Designing a minibinder for a Babesia tRNA methyltransferase

The target is a putative tRNA (cytidine(32)/guanosine(34)-2'-O)-methyltransferase from Babesia, or possibly one domain of it. The binding site covers the side of a helix, the loop after it, and a neighboring patch where another helix and its nearby loops offer both backbone groups and nonpolar surface. All structures and binding effects here are computed estimates that only experiments could confirm.

Target sequence: MAHTTKENRDVYYRKAKEDGYRARSVYKLIQIFQAYGIFHPIARIEQVTEILRNARCKHCCPGDNLANVRKFDILEQRGNSYDCSSLPRIRNVVDLCAAPGSWTQCIRDFVYNEYFVYKDAAKNLAENNTLCVKKVESCNLKPVIIAVDLQEMAPVKGVQILKGDITNEQVMEKIKNLFVENVSKRLLETTEDNSELADSSLAQIITCDGAPDVSGVHQTDAYVQSCLIRAAISVCSAILDPNGLFVCKAFCNDSDAPIYRHVNIFFDDFSIHKPAASRLTSAECFVIARGFKPMGKITRGLNGYVHTAVSQDVKHEAKWLIPLMCCGDLGGYDKAINS

Starting minibinder, 94 residues: SSEMVDSVLSVSDFSKGSFLKALKKEFDKNPDLNKDDKIEIIKILILAWRKFRKKVYRAGDNISDEEYEKLKQEFKQDFKEKALEYLEEREKKQ

In silico complex, binder last:
Amino acid sequence: MAHTTKENRDVYYRKAKEDGYRARSVYKLIQIFQAYGIFHPIARIEQVTEILRNARCKHCCPGDNLANVRKFDILEQRGNSYDCSSLPRIRNVVDLCAAPGSWTQCIRDFVYNEYFVYKDAAKNLAENNTLCVKKVESCNLKPVIIAVDLQEMAPVKGVQILKGDITNEQVMEKIKNLFVENVSKRLLETTEDNSELADSSLAQIITCDGAPDVSGVHQTDAYVQSCLIRAAISVCSAILDPNGLFVCKAFCNDSDAPIYRHVNIFFDDFSIHKPAASRLTSAECFVIARGFKPMGKITRGLNGYVHTAVSQDVKHEAKWLIPLMCCGDLGGYDKAINS
Amino acid sequence: SSEMVDSVLSVSDFSKGSFLKALKKEFDKNPDLNKDDKIEIIKILILAWRKFRKKVYRAGDNISDEEYEKLKQEFKQDFKEKALEYLEEREKKQ
């Protein structure tokens, strides 16, 4: 029998080694990015050049009707009529539970590919035309990519790595401060004219591929996963753009999992995706959540429960919603959110 | 240094970009601020602005003009207090 077990065992393992990735799990994220159109499909200078030509703002087109100028929405198909300060480029990403760093490598590759294509397109256009300063500065915004893990991980070029336990409040504060410091440094380096429009102080994507360390105690594993999810959502609360995405690991065979309740509370909607790189025998899947809403939405969403149980503090609403977290019926969550 | 903070907060256009633009102009007038000082003051502005935006979002679409004006003043006071605290601590070090 030829070595069919090793060859058939995992084509993604061999592909990861050939492509220079640290683990096969990278293809799960690549497939999510592709399925949801999160990045330009193979960023091309011609497409980016057309976006730059068509971008407008009050600075460069003061007499124009700007009502049809689009705000960048990661999940919408890319058009070409954007505000000069809101070009459809992803530049601010935080990767939680990142070790060994395969997702971090993927994020770096996709983010920096778009960065270099936009920068080159802007440079070429500027040589032939006067470009709006806001377009040029938007293209020149250097990526901010932060990777966080409890374990040591090897450096990834273009990424700042923070060692820490994301469930620790002091570490969450360090993540926030590191992110805002990097954005502040970038803003200091822009020209005076661009600072009004080049606001990119929020993360556009937060990823979390965390799983509990398997200790052989299932109750402990579920508790640890719940802690990781709450910690990741706390990071979202601190730094995620309202139009940004939260991507996290979940388990398709557990409709009562805490992730679905937490995501339903804090996001307008979410979808569940099982990438081809995940084994069919695995319950692993991924939540892609959008429309992050600070806790104001939850105070309006529940019949009687929200009006009586959360008289103290908005952050305690999740404590009082624990019974609903065991419900797999999305209809119940919709009623609670919308009532 | 108090003059710098007050000058930044006096801009007519209430937007993060307008405050950042004013702050950069004041940095040019204050050559004794090093790069780390400038980064820290911008960080204070961003954090204060995010707190303000969260409060506006929490108040909802039906926020009154009085409530909105109150939140704007809270932002200005938050930035001023933290920026002056930083600058005073900096002067104690030299």

The binder approaches with its second and third helices. The second lies near target L187, L188 and the loop beyond them, while the third runs from L188 past V180 toward S237 and P294. Mutations are always in the binder, and every residue mentioned with a number above 94 belongs to the target. Each trial modifies the running best, initially the starting design, and is compared with it.

1. S18V, in the second helix, gives a poorer predicted binder. The serine only grazes target E196, and valine makes no lasting contact with the target. A branched, nonpolar side chain may be less comfortable beside this acidic loop, but such sparse contacts do little to explain the result. S18 stays.

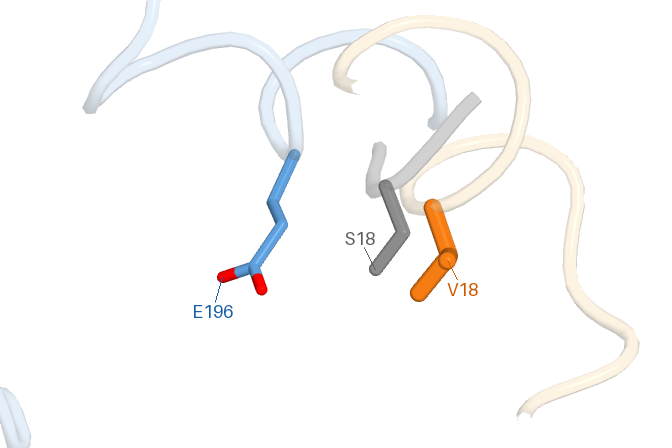
S18V near target E196, with the old side chain in gray, the new one in orange and target residues in blue. The close-ups each come from a single predicted structure, whose polar contacts are dashed; the text counts only contacts that most of the models share.

2. With I46V, in the third helix, predicted affinity decreases. Isoleucine rests against target V180 and S184, whereas valine, one carbon smaller, reaches only V180. Binder K43 also loses its contact with V180 and its backbone hydrogen bond to S184. The extra carbon probably helps seat the two helices against each other, and I46 is kept.

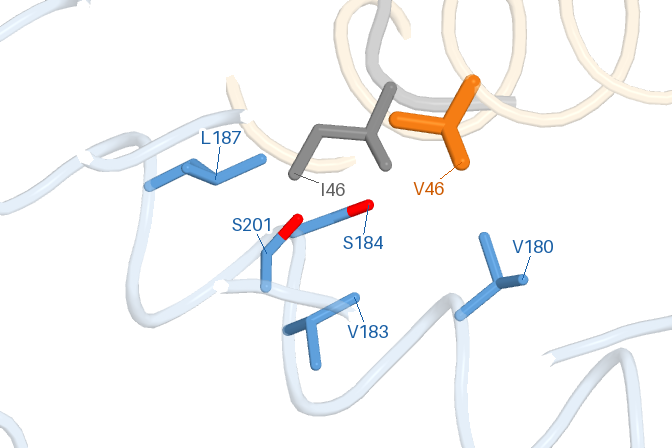
I46V with target V180, V183, S184, L187 and S201.

3. Y57D leaves predicted binding essentially unchanged. Near the far end of the third helix, the tyrosine lies against target K293 and P294, while aspartate just brushes P294. Losing the ring at so little cost suggests that it contributes little overall. The starting design remains the running best.

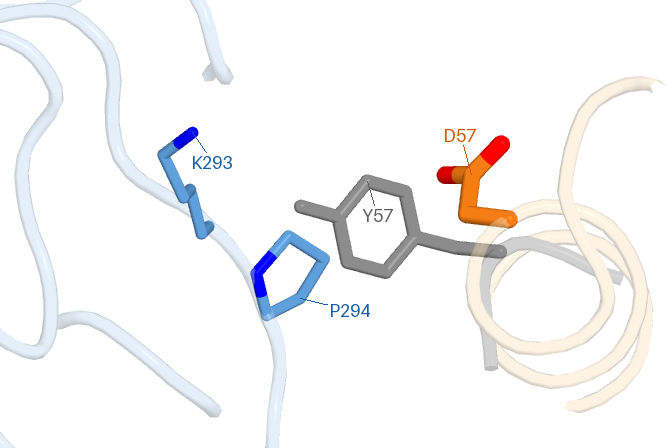
Y57D beside target K293 and P294.

4. D13E, K43M, L47N and R50N together are predicted to improve binding. The binder shifts on the target. R50 lay against target L202 and hydrogen-bonded to the A238 backbone; the shorter N50 keeps L202 and bonds instead to S201, including its backbone. An amide suits such a spot because it can both donate and accept hydrogen bonds. M43 trades lysine's contact with N177 for E181, retaining V180 and the backbone bond to S184. N47 keeps leucine's contact with V180 but gives up K176. In a binder loop, D13 had no stable partner, and E13 sits near the like charge of target E196, which would not be expected to help.

Elsewhere, binder R53 gains a salt bridge to target D241, I46 moves from S184 to L187, and Y57 moves from P294 to P242. No single mutation can be given the credit, and all four enter the running best.

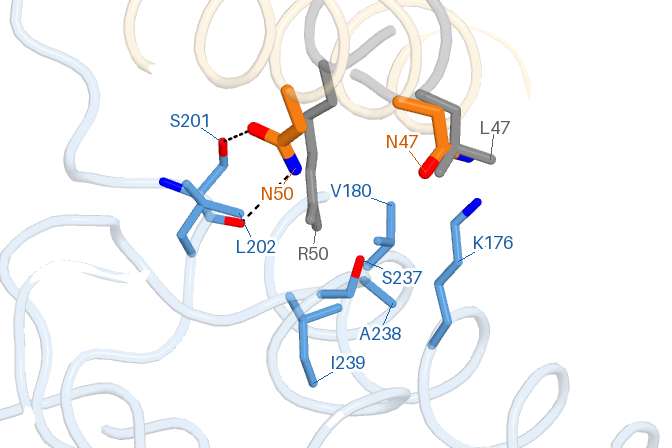
R50N and L47N with target K176, V180, S201, L202, S237, A238 and I239.

5. Predicted affinity increases with K54Y, in the third helix. Lysine donated hydrogen bonds to the backbone of target S237 and A238. Tyrosine lays its ring against those residues and P242, and hydrogen-bonds to the L240 backbone. This patch seems to suit a side chain that covers surface while still supplying a polar tip. Nearby, binder Y57 regains P294 and loses a hydrogen bond to target D268. Y54 is carried forward.

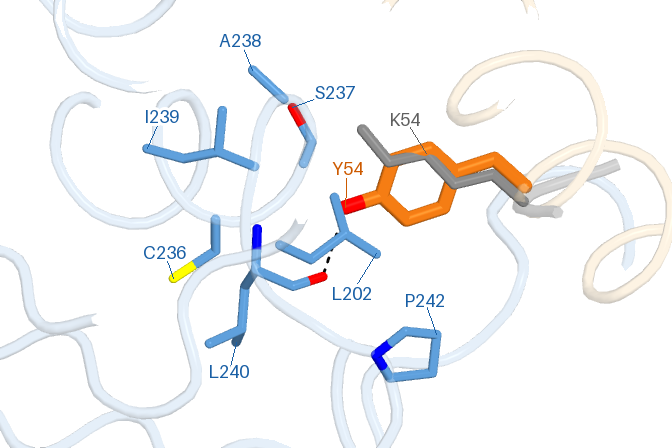
K54Y among target L202, C236 to L240, and P242.

6. K21Y, in the second helix, is predicted to bind far worse. Both side chains make only glancing contact with target E192 and S195, so the contacts do not account for the drop. One possibility is that the lysine's positive charge is useful near this acidic loop even without a salt bridge. K21 stays.

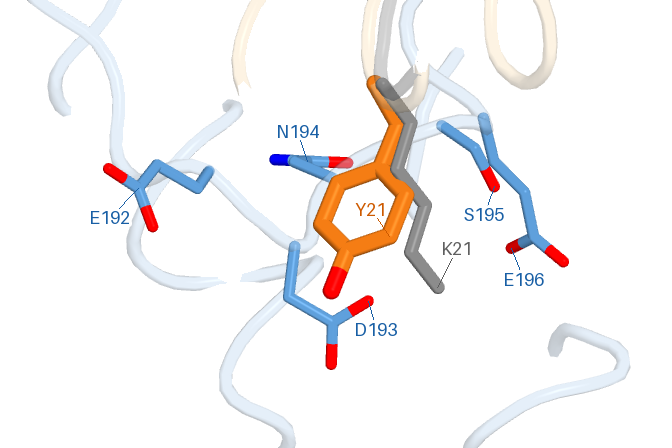
K21Y alongside the target loop from E192 to E196.

7. K35L sharply reduces predicted binding. This lysine, early in the third helix, only skims target L188 in the running best. Leucine might look like a natural partner for another leucine, yet the variant cannot be placed reliably on the target. The cause is unclear from so slight a contact, and K35 is retained.

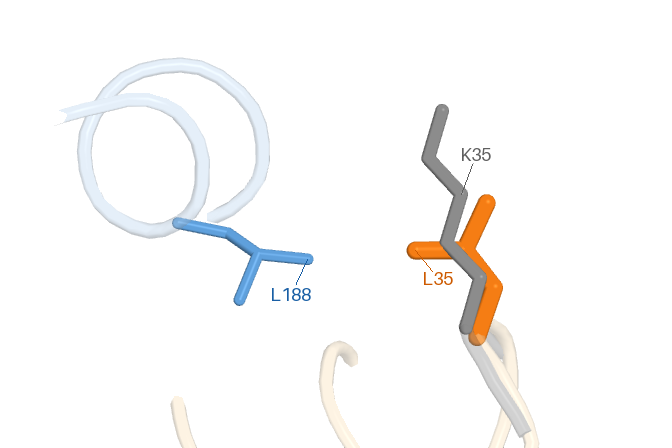
K35L near target L188, with the variant laid onto the earlier design's pose.

8. The combination of K16Q, K24R, N50Q and Y57K is a much poorer predicted binder. The clearest change is at binder position 24, in the second helix. Lysine hydrogen-bonds to the backbone of target L187 and T190, bonds to the T190 side chain, and lies against L188 and E192. Arginine replaces all this with a bond to the L188 backbone, perhaps because its broad tip fits poorly where the compact amine sat.

Q16, like the lysine before it, only brushes the loop around target D199, and Q50 preserves asparagine's contacts with S201 and L202. K57 hardly reaches P242, where tyrosine rested on both P242 and P294. Binder Y54 also loses A238, while E13 is no longer close to E196. K24R is a plausible culprit, but it is not tested alone, and none of the four is kept.

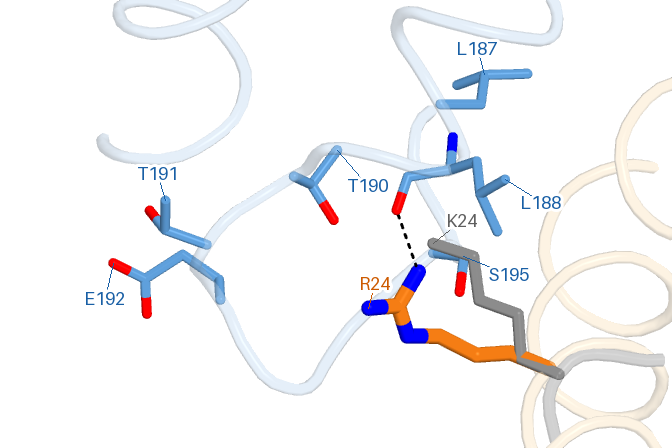
K24R with target L187, L188, T190, T191, E192 and S195.

9. With I46V, N47D, R58Q and G60M, predicted affinity decreases steeply. The variant has no dependable placement, so only the old contacts can guide us. I46 lay against target V180, L187 and S201, and N47 against V180. R58 grazed P294 to G296, and G60, in a binder loop, had no regular partner. I46V was already unfavorable alone, and N47D would put a charge beside a nonpolar valine, but their shares of the loss are unknown. The running best stands.

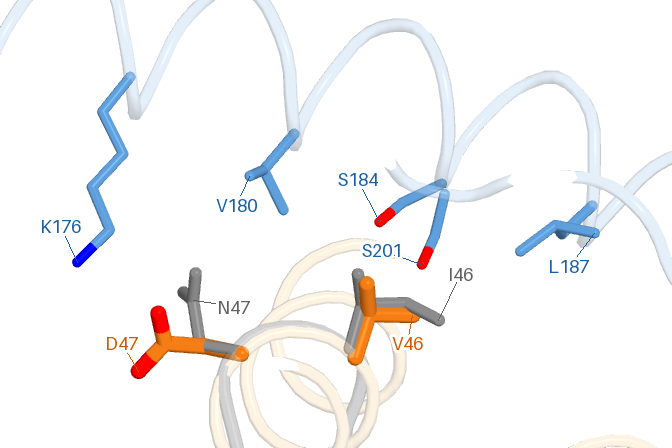
I46V and N47D laid onto the earlier design's pose, with target K176, V180, S184, L187 and S201.

10. K16L, I42R, Y54F and G60P are together predicted to impair binding severely. Again, no trustworthy arrangement of the complex emerges. I42R puts a long, charged side chain where isoleucine nestled against target S184 and L188. Y54F removes the hydroxyl available for bonding to the L240 backbone. K16L removes a charge at the fringe of D199 to S201, and G60P stiffens a loop without steady target contacts. Any of these could matter, and all are discarded.

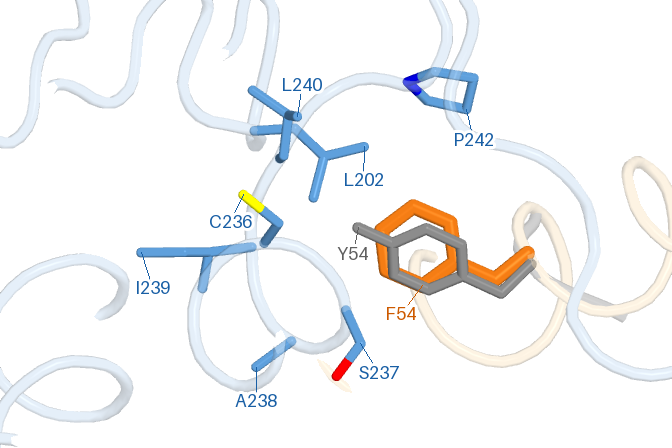
Y54F laid onto the earlier design's pose, with target L202, C236 to L240, and P242.

11. Y57A yields a better predicted binder. Alanine keeps tyrosine's contact with target P294 and gives up P242. The gains appear about a helical turn away, where binder Y54 adds a hydrogen bond to the C236 backbone and a contact with F292. Removing the neighboring ring may let Y54 settle more deeply. The neutral Y57D result, obtained before Y54 was present, also suggests that the ring at 57 is dispensable. A57 joins the running best.

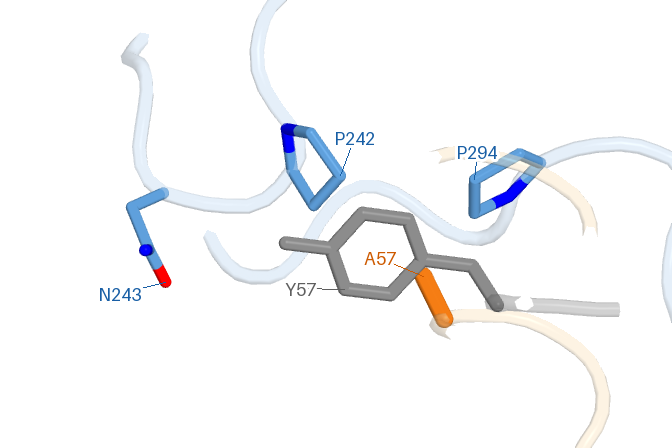
Y57A with target P242, N243 and P294.

12. Y54W is predicted to bind much worse. The tyrosine by now touches target L202, S237, A238, L240, P242, F292 and P294, and hydrogen-bonds to the backbone of C236, I239 and L240. Tryptophan keeps only the contacts with P242, F292 and P294. Binder N50 also loses its bond to the S201 backbone and R53 its salt bridge to D241, although R58 gains P294. The larger ring, which has no hydroxyl, apparently cannot occupy the same niche and unsettles its neighbors. Y54 stays.

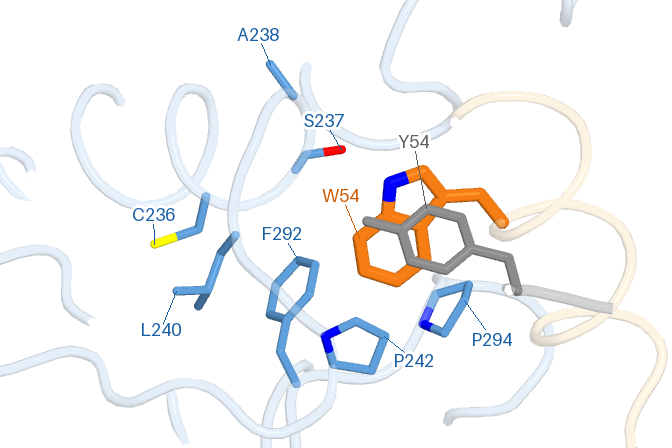
Y54W among target C236, S237, A238, L240, P242, F292 and P294.

13. Predicted binding is greatly reduced by K24N. Lysine reaches across target L188 to bond with L187 and T190, where the helix gives way to the loop. Asparagine can donate hydrogen bonds too, but it is shorter and uncharged, which may be why the variant finds no convincing position on the target. K24 is kept.

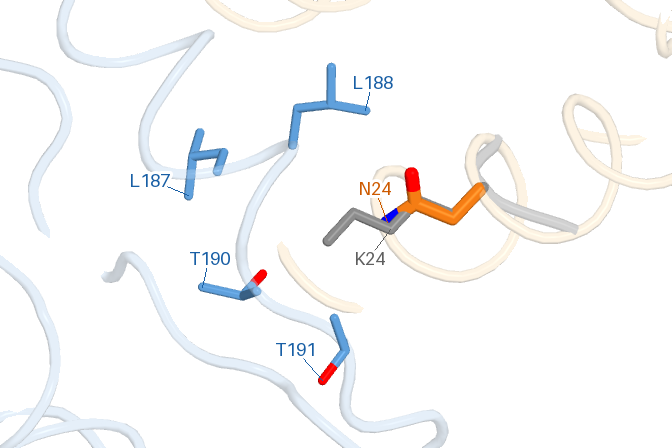
K24N laid onto the earlier design's pose, with target L187, L188, T190 and T191.

14. K24L also makes a far poorer predicted binder. Leucine could in principle replace lysine's nonpolar contact with target L188, but its side chain cannot hydrogen-bond to L187 or T190, and the modelled complex is too uncertain to interpret. Taken with the asparagine and arginine variants, this suggests a need for both lysine's reach and its small, charged tip. The running best is unchanged.

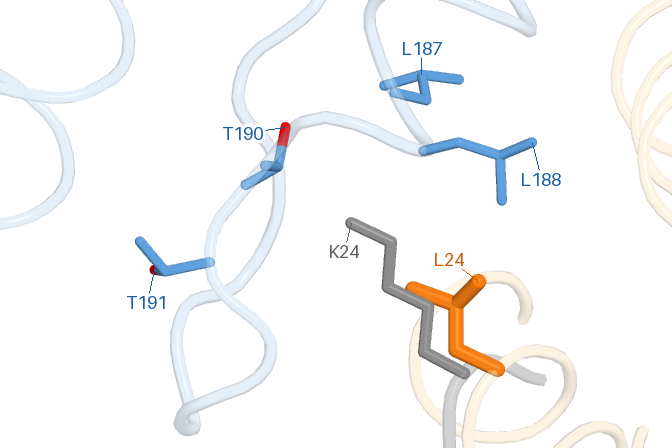
K24L with target L187, L188, T190 and T191.

The best design overall is the one from trial 11, carrying D13E, K43M, L47N, R50N, K54Y and Y57A. It is predicted to bind far better than the starting design, and its interface is modelled with confidence.

Final sequence: SSEMVDSVLSVSEFSKGSFLKALKKEFDKNPDLNKDDKIEIIMILINAWNKFRYKVARAGDNISDEEYEKLKQEFKQDFKEKALEYLEEREKKQ

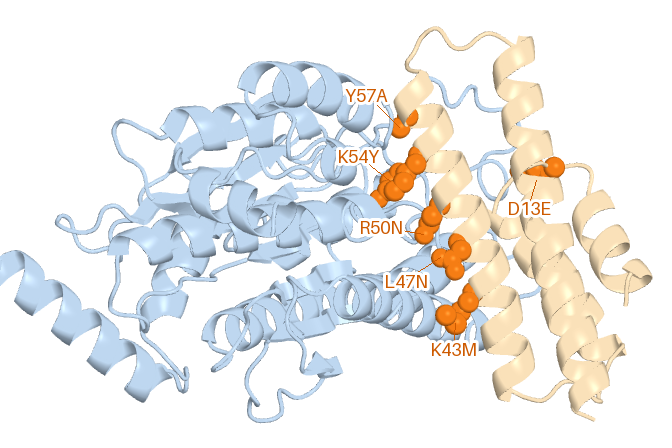
The whole final complex, with the target in pale blue, the binder in pale orange and side chains that differ from the start as orange spheres.

For this target, the predictions favor two anchors that combine packing with hydrogen bonds to the target's backbone: lysine at binder position 24, facing L187 and T190, and tyrosine at 54, in the niche running from C236 to P242. Between them, nonpolar binder residues L20, F27, I39, I42, M43 and I46 cover the target helix from V180 to L188, with isoleucine preferred to valine at 46. Binder N50 and R53 add polar links to S201 and D241, though neither is tested on its own. Beside the tyrosine, a small alanine is favored at 57.

The predictions argue against shortening I46, enlarging Y54 to tryptophan, or exchanging K24 for a shorter, uncharged residue. They also discourage the more hydrophobic replacements tried at S18, K21 and K35, even though these binder residues make little direct contact with the target.